Researcher: This site on gluconokinase from Pseudohongiella nitratireducens mixes acidic and basic side chains with a tyrosine and small alanines, largely on helices. A nanobody has to cover the nonpolar parts while finding partners for the polar groups it takes out of water.

The target sequence is: MVWFFFGLSGVGKSWVADNLARYYGWPVYHADTDLTAEMQQALAESRPFTPAMRDRYFERLAKLLKKRLSDADGHQNILVSQGAYKKSHREYLAAQIPNFRAVWVDSPVSLWERRIENRQEGISLSSARALQGDFEPPEEGADRLLNNADFAHVLAQFQALWQHHAAMAGTGPDS

The starting nanobody is: DVQLVESGGGLVQPGGSLRLSCAASESISSISVLAWYRQGPGEQRELVAVIRDSGSATYADSVKGRFTISRDNAKNMVYLLMSNLRPEDTAVYYCNRAGRAPWGQGTQVTVSS

Modeller: All the structures and binding effects here come from computation, not laboratory measurement. Numbering runs sequentially along each chain, with no antibody scheme, and every mutation is in the binder.

Researcher: Take Ala57Val, in CDR2, where the alanine has no stable contact with the target.

Modeller: It is disfavored by the calculation, and no reliable binding arrangement emerges. The contacts don't explain why.

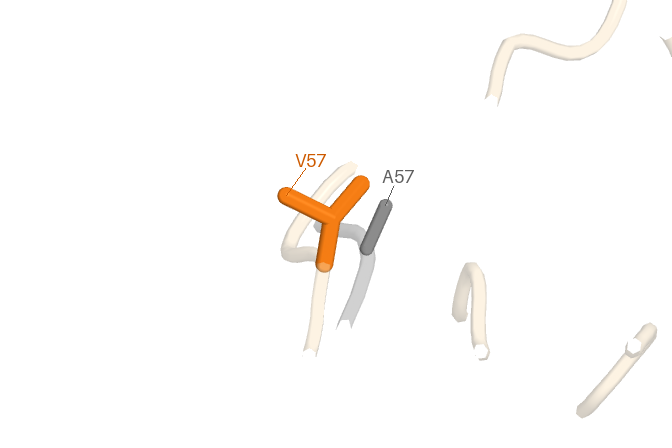
Ala57Val, with no target residue near enough to draw; close-ups show old side chains in gray, new ones in orange and target residues in blue. The close-ups each come from a single predicted structure, whose polar contacts are dashed; only those that persist from model to model count as bonds in the text.

Researcher: What about Arg52Phe with Arg97Asp? Arg52 in CDR2 lies against target Tyr92 and forms a salt bridge with Glu59. Arg97 in CDR3 pairs with target Glu139.

Modeller: The design is predicted to bind more weakly, and its placement is uncertain. Both ion pairs lose their positive partner, and Asp97 may repel Glu139, but the two effects can't be separated.

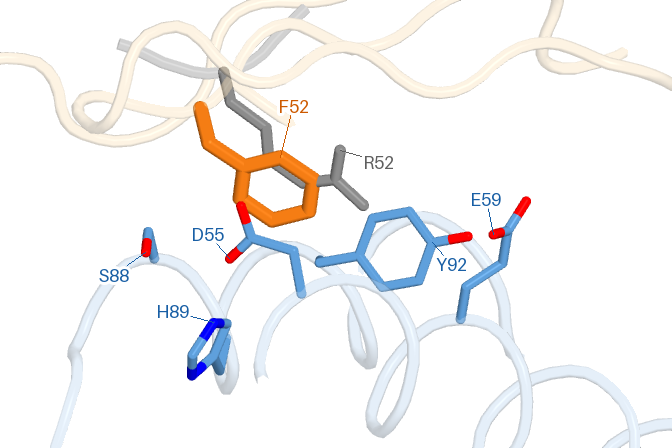
Arg52Phe with target Asp55, Glu59, Ser88, His89 and Tyr92.

Researcher: Ser32 in CDR1 rests against target Ser88. How does Ser32Val fare?

Modeller: It is less likely to bind, by the model, which finds no clear pose. A branched, nonpolar group may be a poor match for this polar spot.

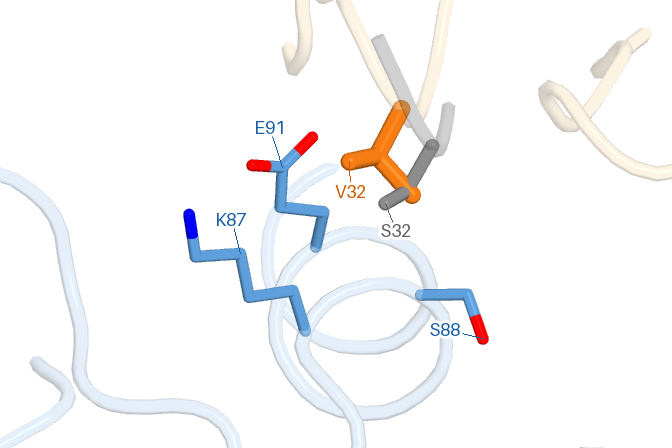
Ser32Val with target Lys87, Ser88 and Glu91.

Researcher: Consider Ala98Trp with Arg100Lys, both in CDR3. Ala98 touches target Glu91, while Arg100 only grazes Glu91 and Glu139.

Modeller: The pair is inferior by the score, with no dependable pose. Lysine keeps the charge, so crowding by tryptophan is the likelier cause, though that isn't isolated.

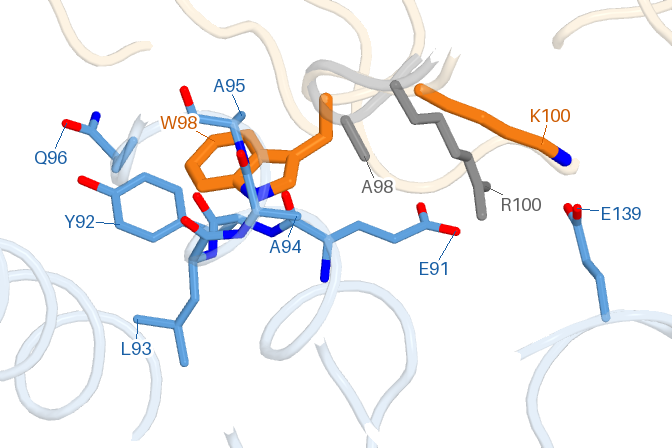
Ala98Trp and Arg100Lys laid onto the earlier design's pose, with target Glu91, Ala94, Ala95 and Glu139.

Researcher: And Arg97Ile alone, replacing the partner of target Glu139?

Modeller: That is expected to reduce affinity, and the complex is poorly defined. Isoleucine cannot form a salt bridge, which suggests that the ion pair helps position CDR3.

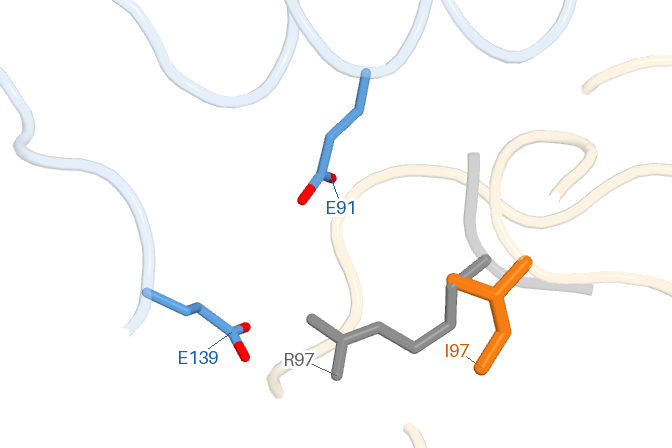
Arg97Ile with target Glu91 and Glu139.

Researcher: Suppose Ser32Gly comes with Arg100Asp. The serine meets target Ser88, and the arginine skims Glu91 and Glu139.

Modeller: The calculation disfavors it and settles on no pose. Glycine could loosen CDR1, or aspartate could repel the target's glutamates.

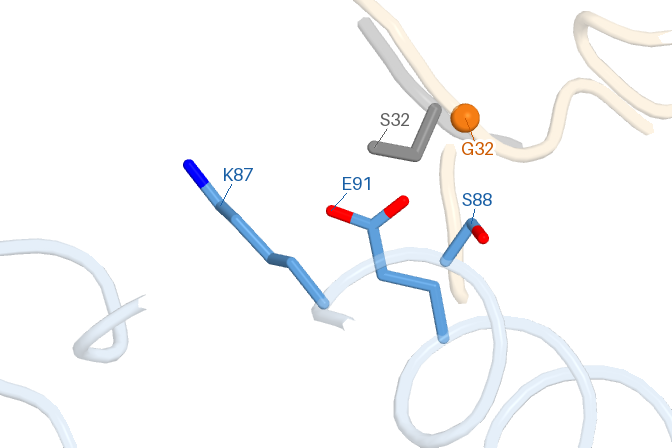
Ser32Gly with target Lys87, Ser88 and Glu91.

Researcher: How about Arg97Asn with Ala98Trp, changing the residues that meet target Glu139 and Glu91?

Modeller: Weaker binding is predicted, without a trustworthy pose. Asparagine is polar but short and uncharged, and tryptophan may be too large. The starting design remains the current lead.

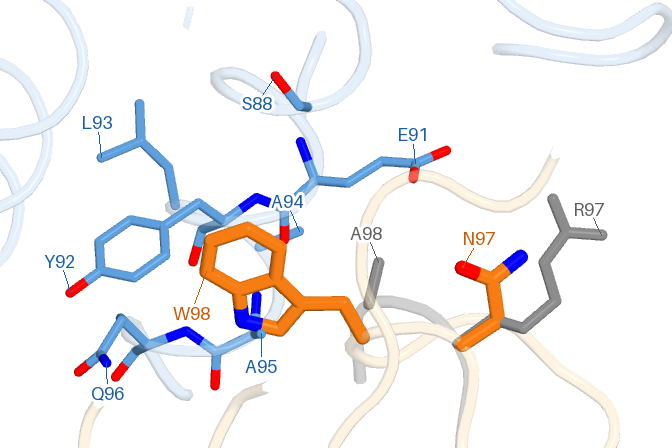
Arg97Asn and Ala98Trp laid onto the earlier design's pose, with target Glu91, Tyr92, Ala94 and Ala95.

Researcher: Take Arg52Met with Thr58Asp, in CDR2. Arg52 contacts target Glu59 and Tyr92, while Thr58 brushes Glu59, Tyr92 and Gln96.

Modeller: This design is predicted to bind more tightly and becomes the current lead. Met52 gives up the salt bridge but stays against Tyr92, and Asp58 hydrogen-bonds to Tyr92 and Gln96. A flexible nonpolar chain beside the ring and an acceptor for its hydroxyl both make sense, but neither can be credited alone.

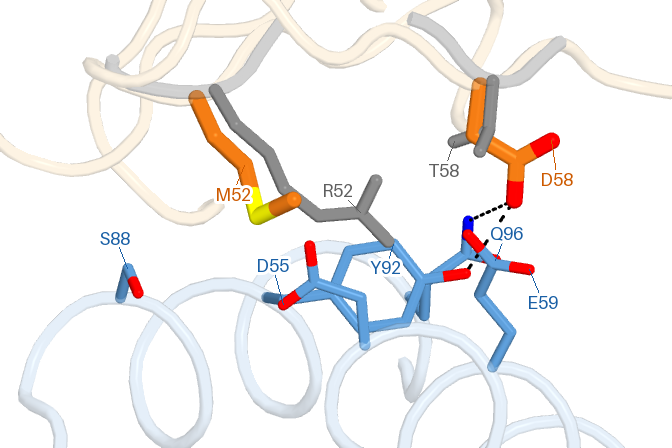
Arg52Met and Thr58Asp with target Glu59, Tyr92 and Gln96.

Researcher: In that lead, CDR1 Val33 touches target Ser88 and Glu91, with a backbone hydrogen bond to Glu91. What does Val33Thr do?

Modeller: It is favored by the calculation and is carried forward. Thr33 keeps those contacts, touches Tyr92, and hydrogen-bonds to the side chain and backbone of Ser88. Threonine probably suits because it adds a hydroxyl within valine's shape. Elsewhere, binder Met52 reaches target Asp55 and Glu59, and binder Asp53 pairs with Lys86, while Ser32 leaves Ser88.

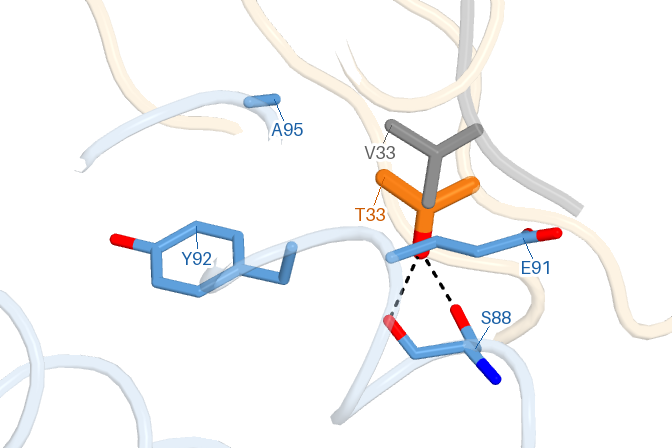
Val33Thr with target Ser88, Glu91, Tyr92 and Ala95.

Researcher: What of Ala98Asp, where the methyl group sits against target Glu91?

Modeller: It is expected to reduce affinity greatly, and no credible pose remains. A carboxylate pressed against another is a plausible cause, perhaps compounded by limited room.

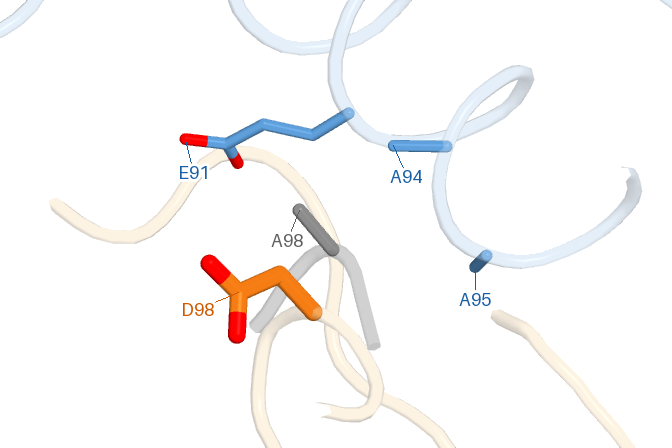
Ala98Asp with target Glu91, Ala94 and Ala95.

Researcher: Ser56 in CDR2 makes only glancing contact with target Asp55 and Glu59. What happens with Ser56Leu?

Modeller: By the score, it is inferior. Leucine lies against both acids, while binder Met52 loses Glu59. The added contact probably shields carboxylates from water without supplying hydrogen bonds.

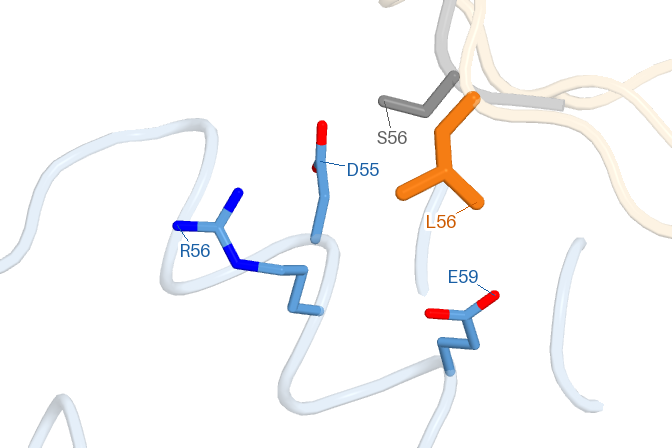
Ser56Leu with target Asp55, Arg56 and Glu59.

Researcher: Consider Arg97Gly with Ala98His. Arg97 now forms salt bridges with target Glu91 and Glu139, despite the like charge of Lys87 nearby. Ala98 still touches Glu91.

Modeller: The model finds this far less likely to bind and cannot place it reliably. Losing the ion pairs and enlarging position 98 could each contribute.

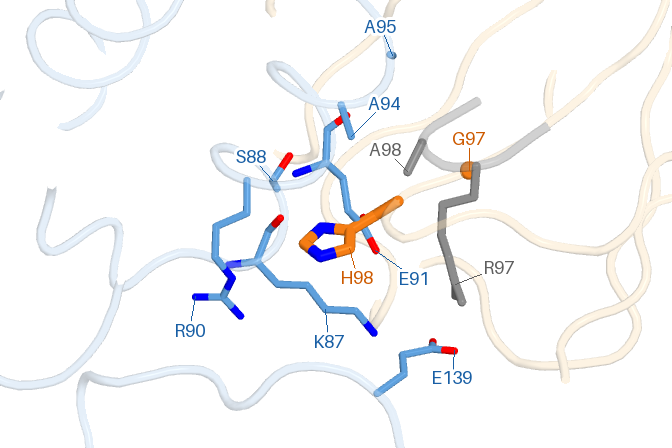
Arg97Gly and Ala98His laid onto the earlier design's pose, with target Lys87, Glu91 and Glu139.

Researcher: And Ser56Lys, at the serine that skirts target Asp55 and Glu59?

Modeller: It is strongly disfavored by the calculation, with no settled pose, even though the charges look complementary. Together with leucine, that suggests the position needs a small side chain.

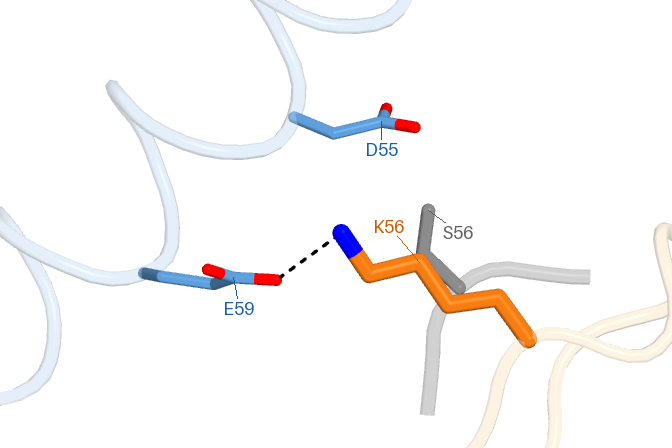
Ser56Lys with target Asp55 and Glu59.

Researcher: Ala35, at the end of CDR1, just reaches target Ala95. What about Ala35Leu?

Modeller: Binding is predicted to be much weaker, and the pose is unresolved. Light contact need not mean spare room: leucine may crowd the helix or the nanobody's own neighboring residues.

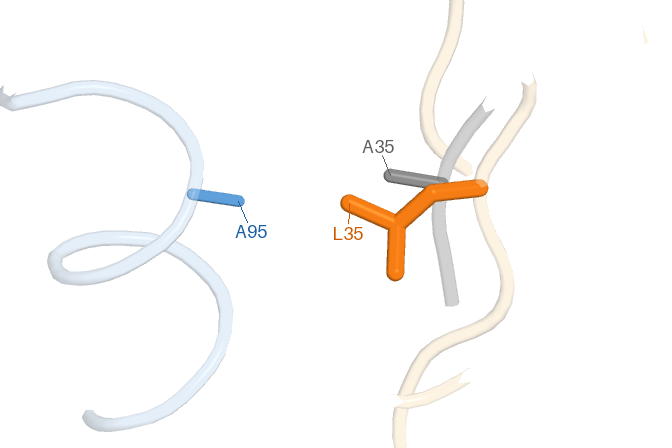
Ala35Leu with target Ala95.

Researcher: Gly99 in CDR3 has no lasting target contact. How does Gly99Arg compare?

Modeller: It is superior by the score and joins the current lead. Arg99 hydrogen-bonds to the backbone of target Ala95 and lies along Ala95, Ile97 and Pro98. Its long chain probably covers nonpolar surface while its tip satisfies a carbonyl at the helix end. Binder Arg100 also pairs with Glu91, and Ser32 meets Lys87 and Ser88, although Thr33 and Asp53 lose some contact with Ser88.

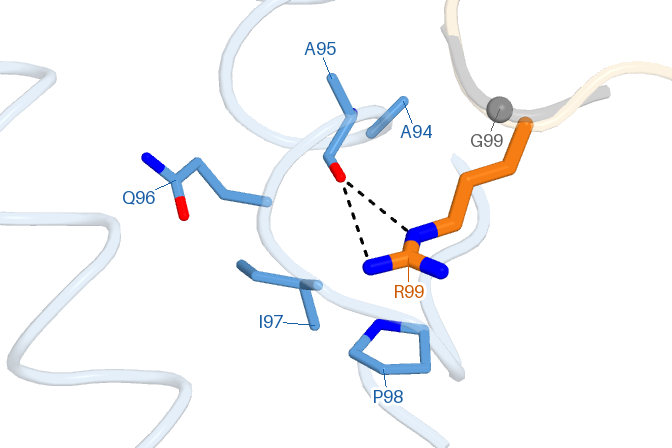
Gly99Arg with target Ala94, Ala95, Ile97 and Pro98.

Researcher: Take Ser32Arg. Besides touching target Lys87 and Ser88, Ser32 now has a backbone hydrogen bond to Glu91.

Modeller: A large reduction in affinity is expected. Arg32 still touches Lys87 and Ser88, but the Glu91 bond disappears. Binder Asp53 loses a hydrogen bond to Ser88, Ser56 switches its bond from Glu59 to Asp55, and Ala98 meets Ala94. Bulk and positive charge beside Lys87 may shift the interface. As with valine, a larger residue seems to fit poorly here.

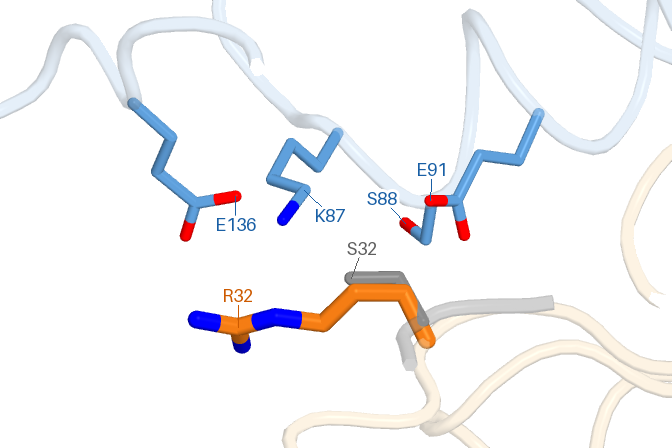
Ser32Arg with target Lys87, Ser88, Glu91 and Glu136.

Researcher: What about Asp58Asn? In the current lead, the aspartate hydrogen-bonds to target Tyr92.

Modeller: The model rates it more likely to bind, so it is kept. Asn58 rests against Tyr92 and hydrogen-bonds to Gln96. Binder Thr33 and Asp53 regain their Ser88 contacts, while Ser32 leaves Lys87 and Ser88. Hydrogen bonding here apparently needs no charge, and a neutral amide should cost less to take out of water.

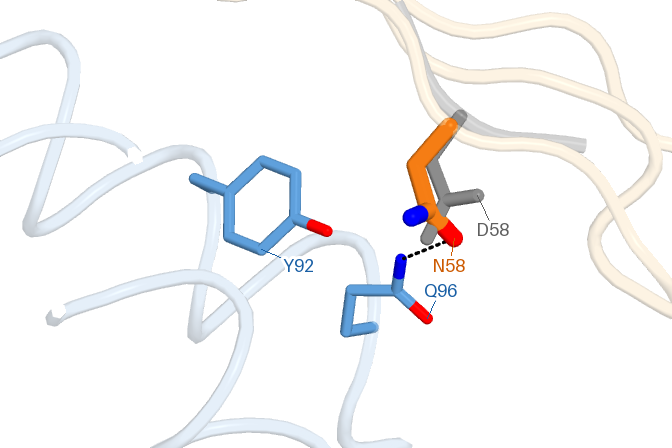
Asp58Asn with target Tyr92 and Gln96.

Researcher: And Thr33Asn? The threonine hydrogen-bonds to target Ser88 and Glu91 and touches both, along with Tyr92.

Modeller: That is predicted to bind far more weakly. Asn33 still reaches Glu91, Tyr92 and the Ser88 backbone, but loses the bonds to the Ser88 side chain and Glu91. Binder Ser32 returns to Ser88, while Met52 loses Asp55, Glu59 and His89. Polarity alone seems insufficient without the compact, branched shape that valine and threonine share.

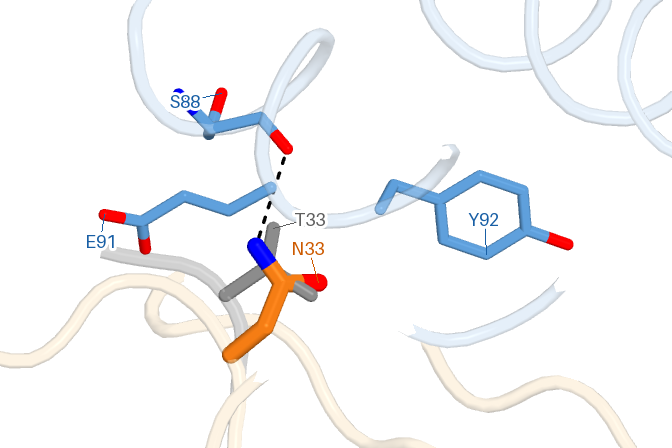
Thr33Asn with target Ser88, Glu91 and Tyr92.

Researcher: Which design stands best overall?

Modeller: The one carrying Val33Thr, Arg52Met, Thr58Asn and Gly99Arg relative to the start. It is far superior to the starting design by the score, and its interface is predicted with confidence.

Its sequence is: DVQLVESGGGLVQPGGSLRLSCAASESISSISTLAWYRQGPGEQRELVAVIMDSGSANYADSVKGRFTISRDNAKNMVYLLMSNLRPEDTAVYYCNRARRAPWGQGTQVTVSS

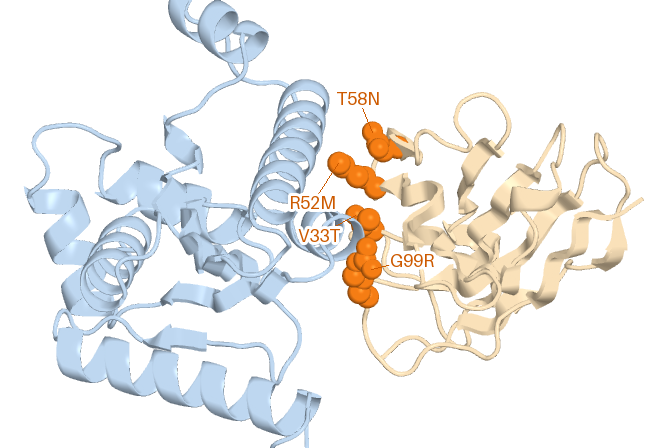
The final complex, with the target pale blue, the binder pale orange and side chains that differ from the start as orange spheres.

Researcher: What does this target want from a binder?

Modeller: The predictions favor close coverage of the target helix bearing Ser88, Glu91 and Tyr92. On the binder, that means a compact, branched hydroxyl residue at 33 for Ser88 and a neutral amide at 58 for Gln96, with Met52 and Val50 against Tyr92. Arg97 supplies positive charge for Glu91 and Glu139, and Arg99 reaches the backbone of Ala94 and Ala95 and covers Ile97 and Pro98.

In the final model, binder Asp53 also pairs with target Lys86, and Arg100 with Glu139. Ser54 and Ser56 hydrogen-bond to Asp55 and Glu59, while framework Tyr37 and Leu47 meet Ala95 and Gln96.

The predictions favor keeping small serines at 32 and 56 and alanines at 35, 57 and 98. They argue against removing the charge at 97, placing an acid at 98 beside Glu91, or enlarging a side chain merely because it makes little contact.